The target is an outer membrane protein assembly factor BamE domain-containing protein from Verrucomicrobiota.

Target sequence: MMKAGRLQCVWLALGALLFSCTGERLTPANVDQVTEGMSKKQVESILGPPTSVETKDFMLLKRTTYVYRQSNGTVTVLFKDDKVAAKSSTLPPK

Starting antibody Fv, numbered sequentially along each chain: VH: QVQLQESGPGLVKPSETLSLTCTVSGGSINDQSLAWTWIRQSPGKGLEWIGHIRASGKTYYNPSLKSRLTISIDTSKTQFSLKLSSVTAADTAIYYCVRIDPRENIDIWGQGTMVTVSS VL: DIQMTQSPSSLSASVGDRVTITCQASQDILLELNWYQQKPGKAPKLLIYDAVSLQTGVPSRFSGSGSGTDFTFTISSLQPEDIATYFCQHLARSSSAFGGGTKVEIK

Every structure and change in binding described here comes from prediction, not measurement.

The first step changes heavy-chain arginine 103 to leucine, in CDR-H3, and gives a predicted loss against the starting design, which remains the reference. Leucine keeps the contact with target Leu61 but cannot make arginine's salt bridge to target Asp81, and light-chain Glu32 comes away from target Lys56. Either missing contact could contribute.

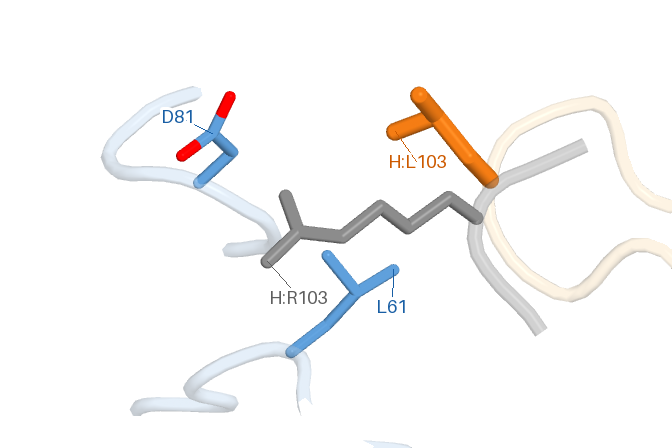
Heavy-chain arginine 103 to leucine, with the old side chain gray, the new one orange, and target Leu61 and Asp81 blue. Here and below, any dashes link polar atoms that lie close in one sampled model; the discussion ignores those that don't recur across predictions.

Changing light-chain leucine 31 to serine, in CDR-L1, makes a far poorer predicted binder. Leucine rests against Thr76 and Ala86 on the target's strands, whereas the serine variant cannot be placed reliably. A small polar side chain probably gives up useful nonpolar packing.

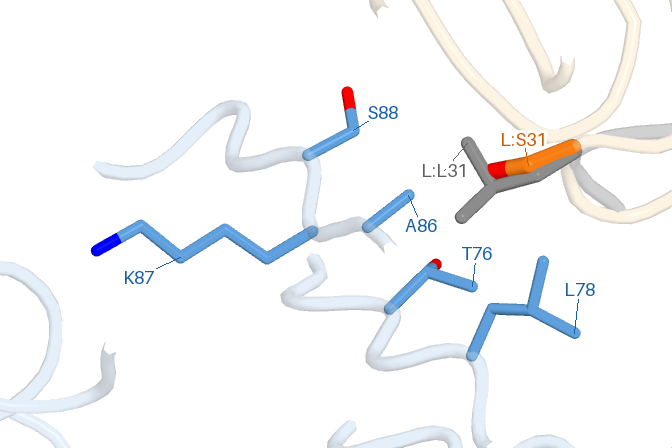
Light-chain leucine 31 to serine, overlaid on the reference pose near target Thr76, Leu78 and Ala86.

With light-chain leucine 31 to phenylalanine, predicted affinity is much lower. The ring reaches beyond target Thr76 and Ala86 to Thr65, Val77, Leu78, Lys87 and Ser88, but the backbone hydrogen bond from light-chain Gly66 to target Ser88 disappears. The extra bulk may push the neighboring framework out of position.

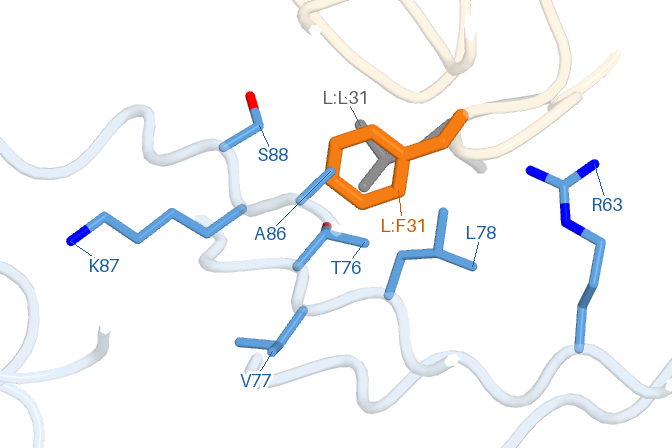
Light-chain leucine 31 to phenylalanine, among target Thr76, Leu78, Ala86 and Ser88.

In CDR-L2, light-chain valine 52 to tryptophan brings a large predicted loss. Valine only grazes target Ala86, Lys87 and Ser88. Tryptophan presses against that serine, which again loses its hydrogen bond with light-chain Gly66, suggesting that this edge of the interface has little spare room.

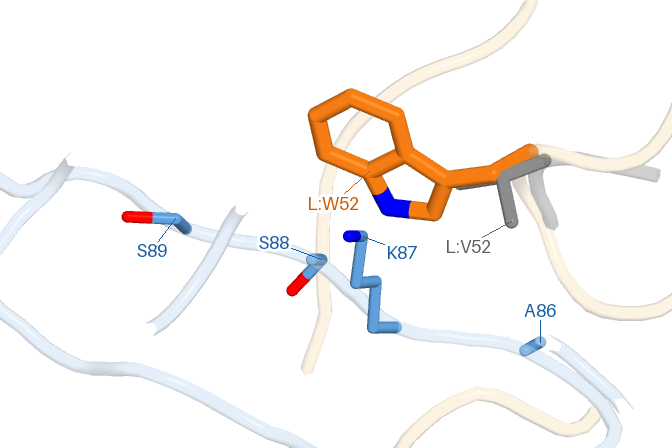
Light-chain valine 52 to tryptophan, beside target Ala86 through Ser89.

The framework substitution of light-chain tyrosine 49 to tryptophan is predicted to be harmful. Both rings brush target Lys80, and tryptophan also skims target Ala85. Elsewhere, heavy-chain Pro102 gains a backbone hydrogen bond to target Lys80, while light-chain Glu32 loses its packing with target Lys56. This exchange does not clearly explain the result.

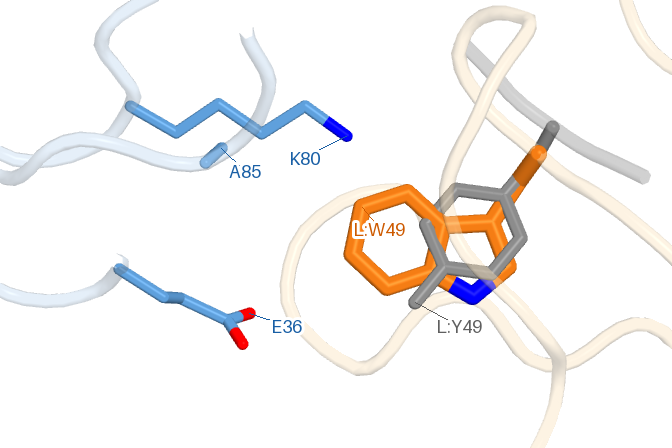
Light-chain tyrosine 49 to tryptophan, with target Glu36, Lys80 and Ala85.

Light-chain leucine 31 to tyrosine scores far below the reference. The variant has no dependable modelled pose, so what replaces leucine's contacts with target Thr76 and Ala86 is unknown. As with phenylalanine, the ring may be too large for the site.

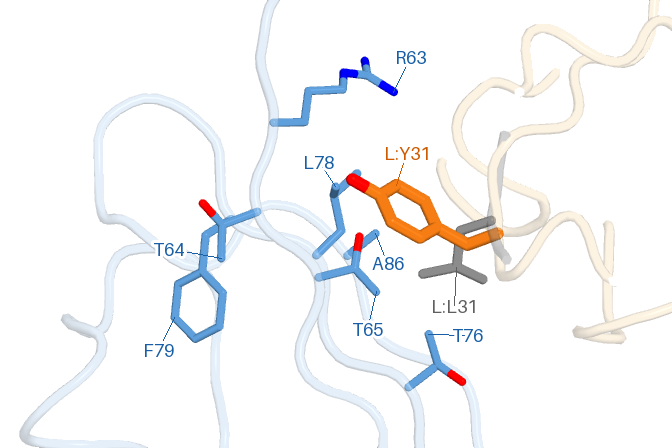
Light-chain leucine 31 to tyrosine, overlaid on the reference pose near target Thr65, Thr76, Leu78 and Ala86.

In CDR-L3, light-chain arginine 93 to glutamine leaves predicted affinity about the same. Arginine makes only glancing contact with target Lys56, while glutamine hydrogen-bonds to the backbone of target Asp57 and lies against target Phe58. The added contacts bring no evident advantage, and the substitution is not kept.

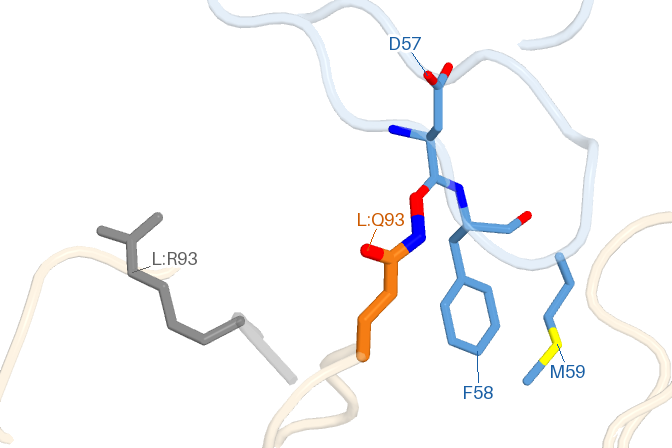
Light-chain arginine 93 to glutamine near target Asp57, Phe58 and Met59, with the reference overlaid on the new pose.

Changing heavy-chain serine 33 to tyrosine, in CDR-H1, gives a predicted gain. Serine has no consistent contact with the target, whereas tyrosine reaches Leu60 and Leu61 in a target loop. Covering these nonpolar side chains with a ring is the likely benefit. This design becomes the reference.

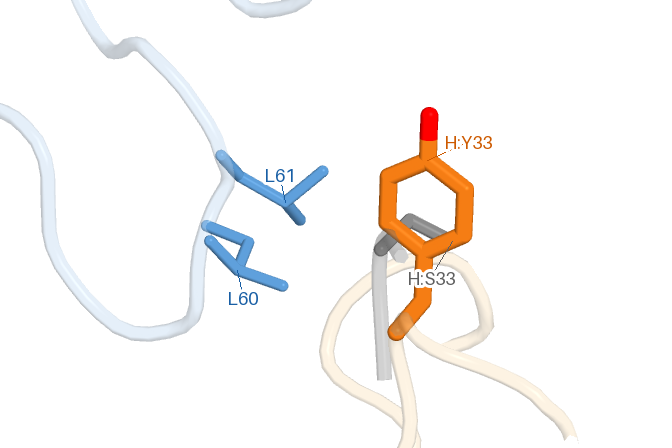
Heavy-chain serine 33 to tyrosine, with target Leu60 and Leu61.

On that background, light-chain leucine 31 to aspartate is predicted to be very harmful. No trustworthy pose emerges, but burying a charge where leucine meets target Thr76 and Ala86 would plausibly be costly.

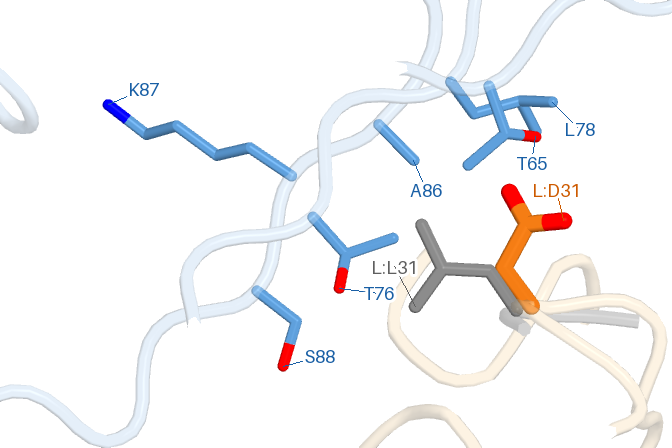
Light-chain leucine 31 to aspartate, overlaid on the reference pose near target Thr65, Thr76 and Ala86.

Light-chain leucine 31 to threonine yields a much poorer predicted binder, and its placement is uncertain. Threonine is shorter and more polar than leucine and branches closer to the backbone, so it may fail to cover target Thr76 and Ala86.

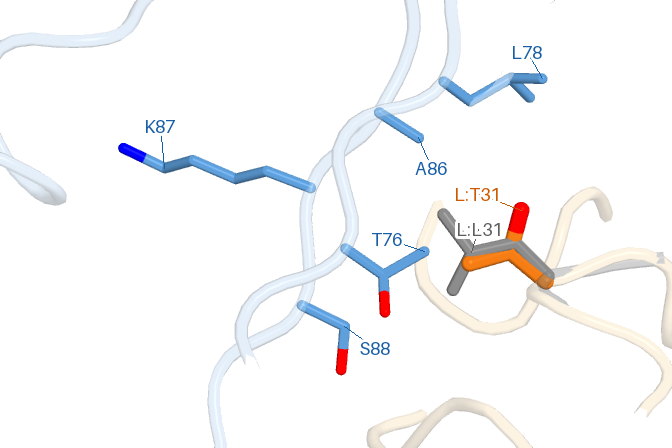
Light-chain leucine 31 to threonine, superimposed on the reference pose beside target Thr76, Leu78 and Ala86.

Predicted affinity is far lower with light-chain leucine 31 to glutamine. This variant also lacks a reliable pose. Glutamine should be long enough to reach target Thr76 and Ala86, which suggests that leucine's shape and nonpolar character matter as well as its reach.

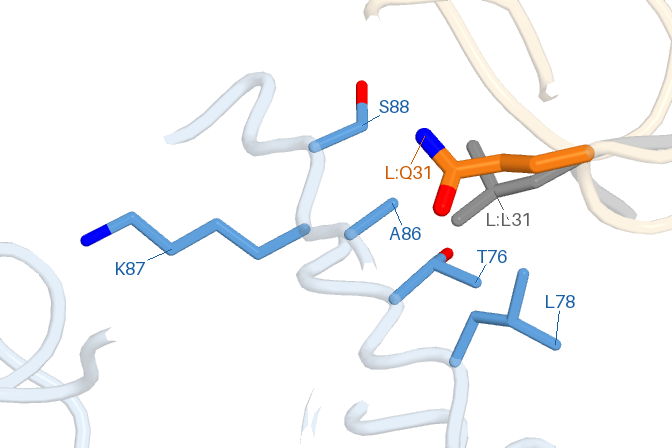
Light-chain leucine 31 to glutamine, superimposed on the reference pose beside target Thr76, Ala86 and Ser88.

In CDR-H2, heavy-chain arginine 54 to phenylalanine is predicted to be helpful. The ring keeps arginine's packing with target Met59 and Leu60 while giving up a hydrogen bond to the Met59 backbone. Light-chain contacts also appear: Ser67 with target Thr76, Leu91 with target Met59, and a salt bridge from Arg93 to target Asp57. A nonpolar side chain probably suits this greasy stretch better than a charged one. Phe54 joins Tyr33 in the heavy chain of the reference.

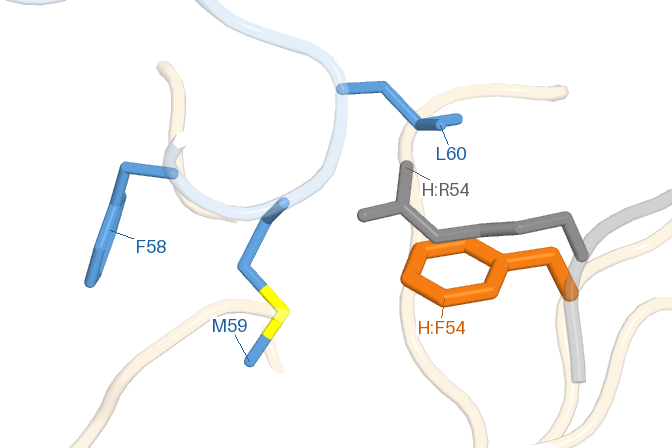
Heavy-chain arginine 54 to phenylalanine, with target Phe58, Met59 and Leu60.

Light-chain alanine 92 to aspartate, in CDR-L3, is predicted to be harmless but brings no gain, so alanine stays. Either residue sits at the fringe of target Phe58 and Met59, perhaps too lightly engaged for the charge to matter.

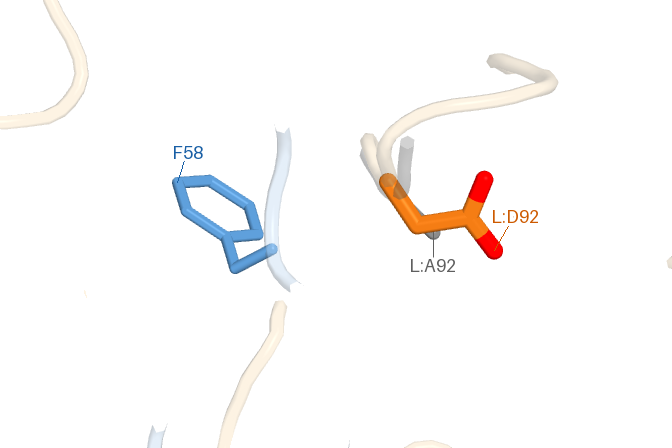
Light-chain alanine 92 to aspartate, beside target Phe58.

The step from light-chain arginine 93 to glutamate produces a better predicted binder. Arginine lies against target Asp57 and Met59 and forms a salt bridge with the aspartate. Glutamate instead contacts target Phe58 and Met59 and hydrogen-bonds to the Met59 backbone.

The heavy-chain contacts shift too. Ala35 and Phe54 now meet target Phe58, and Pro102 gains a backbone hydrogen bond to target Lys80, while His52 and Pro102 leave target Met59 and Phe54 leaves target Leu60. The benefit may come from this reseating of the target loop. The substitution is carried into the reference.

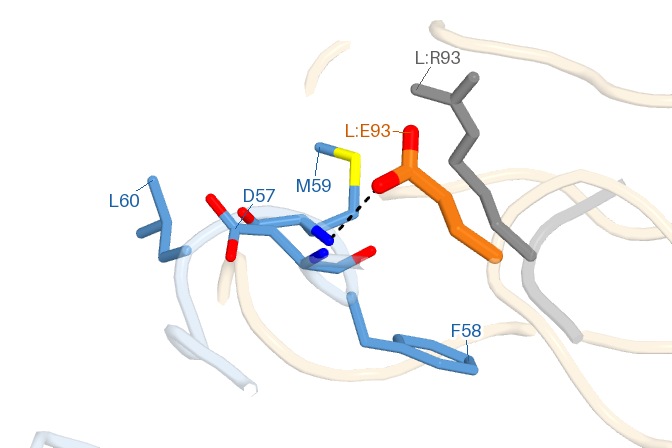
Light-chain arginine 93 to glutamate, with target Asp57 through Leu60.

Heavy-chain phenylalanine 54 to methionine scores about level with the reference. Methionine holds the contact with target Met59 and drops the one with target Phe58, so nonpolar character may count for more here than the ring itself. Phenylalanine is retained.

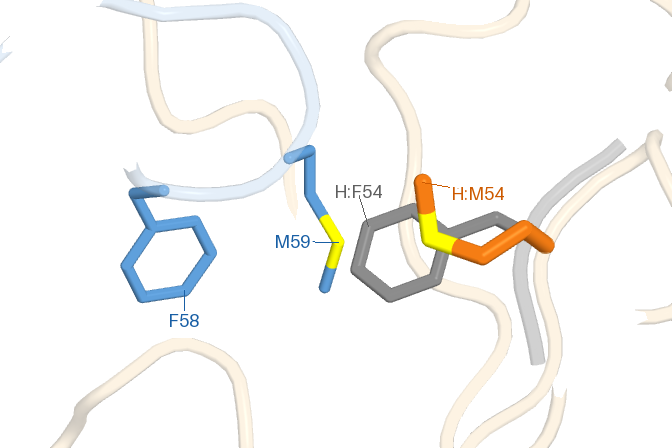
Heavy-chain phenylalanine 54 to methionine, with target Phe58 and Met59.

Changing light-chain leucine 31 to asparagine gives a predicted loss. In this reference, leucine rests on target Thr76. Asparagine instead hydrogen-bonds to target Arg63 and Thr65 and touches target Leu78. Meanwhile, light-chain Leu30 loses contact with target Thr65, and light-chain Ser67 loses its hydrogen bond to target Thr76. The new polar contacts apparently do not repay what is displaced, and leucine stays.

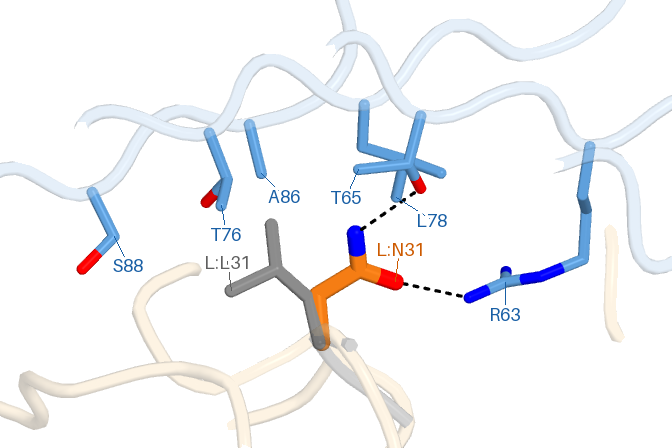
Light-chain leucine 31 to asparagine, among target Arg63, Thr65, Thr76 and Leu78.

The best design combines heavy-chain serine 33 to tyrosine, heavy-chain arginine 54 to phenylalanine and light-chain arginine 93 to glutamate. It is a far better predicted binder than the start, and its interface is modelled with confidence.

Final sequence: VH: QVQLQESGPGLVKPSETLSLTCTVSGGSINDQYLAWTWIRQSPGKGLEWIGHIFASGKTYYNPSLKSRLTISIDTSKTQFSLKLSSVTAADTAIYYCVRIDPRENIDIWGQGTMVTVSS VL: DIQMTQSPSSLSASVGDRVTITCQASQDILLELNWYQQKPGKAPKLLIYDAVSLQTGVPSRFSGSGSGTDFTFTISSLQPEDIATYFCQHLAESSSAFGGGTKVEIK

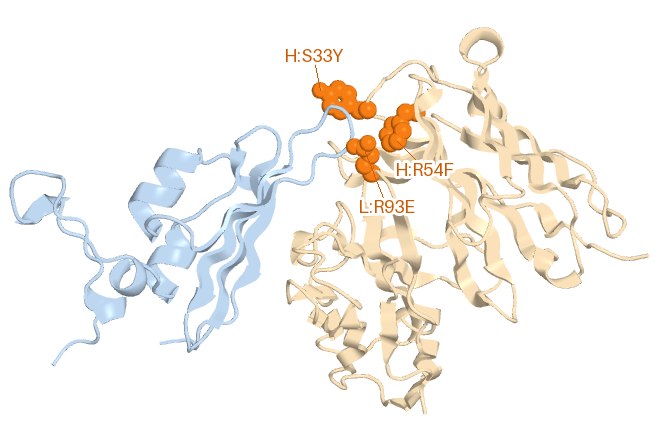
The final complex, with the target pale blue, the binder pale orange and the side chains that differ from the start as orange spheres.

The predictions favor nonpolar cover for the target loop from Phe58 to Leu61. Heavy-chain Tyr33, Ala35, Phe54 and Pro102 supply much of it, along with light-chain Leu91, and methionine serves about as well at heavy-chain position 54. At light-chain position 93, they favor glutamate, which bonds to the loop's backbone.

On the target's strands, they favor leucine at light-chain position 31 over every replacement tried, whether small, polar, charged or aromatic. Nearby, light-chain Gly66 and Ser67 hydrogen-bond to target Ser88 and Thr76, respectively. Acidic light-chain residues, untested by substitution, meet the target's positive charges: Asp28 pairs with target Arg69, Glu32 with target Lys56, and Asp50 with target Arg63 and Lys80.

The predictions argue against tryptophan at light-chain positions 49 and 52. They also prefer arginine to leucine at heavy-chain position 103, even though its salt bridge is absent from the final model. Added bulk is favored where it reaches the target's nonpolar loop from heavy-chain position 33, and disfavored where it was tried against the strands.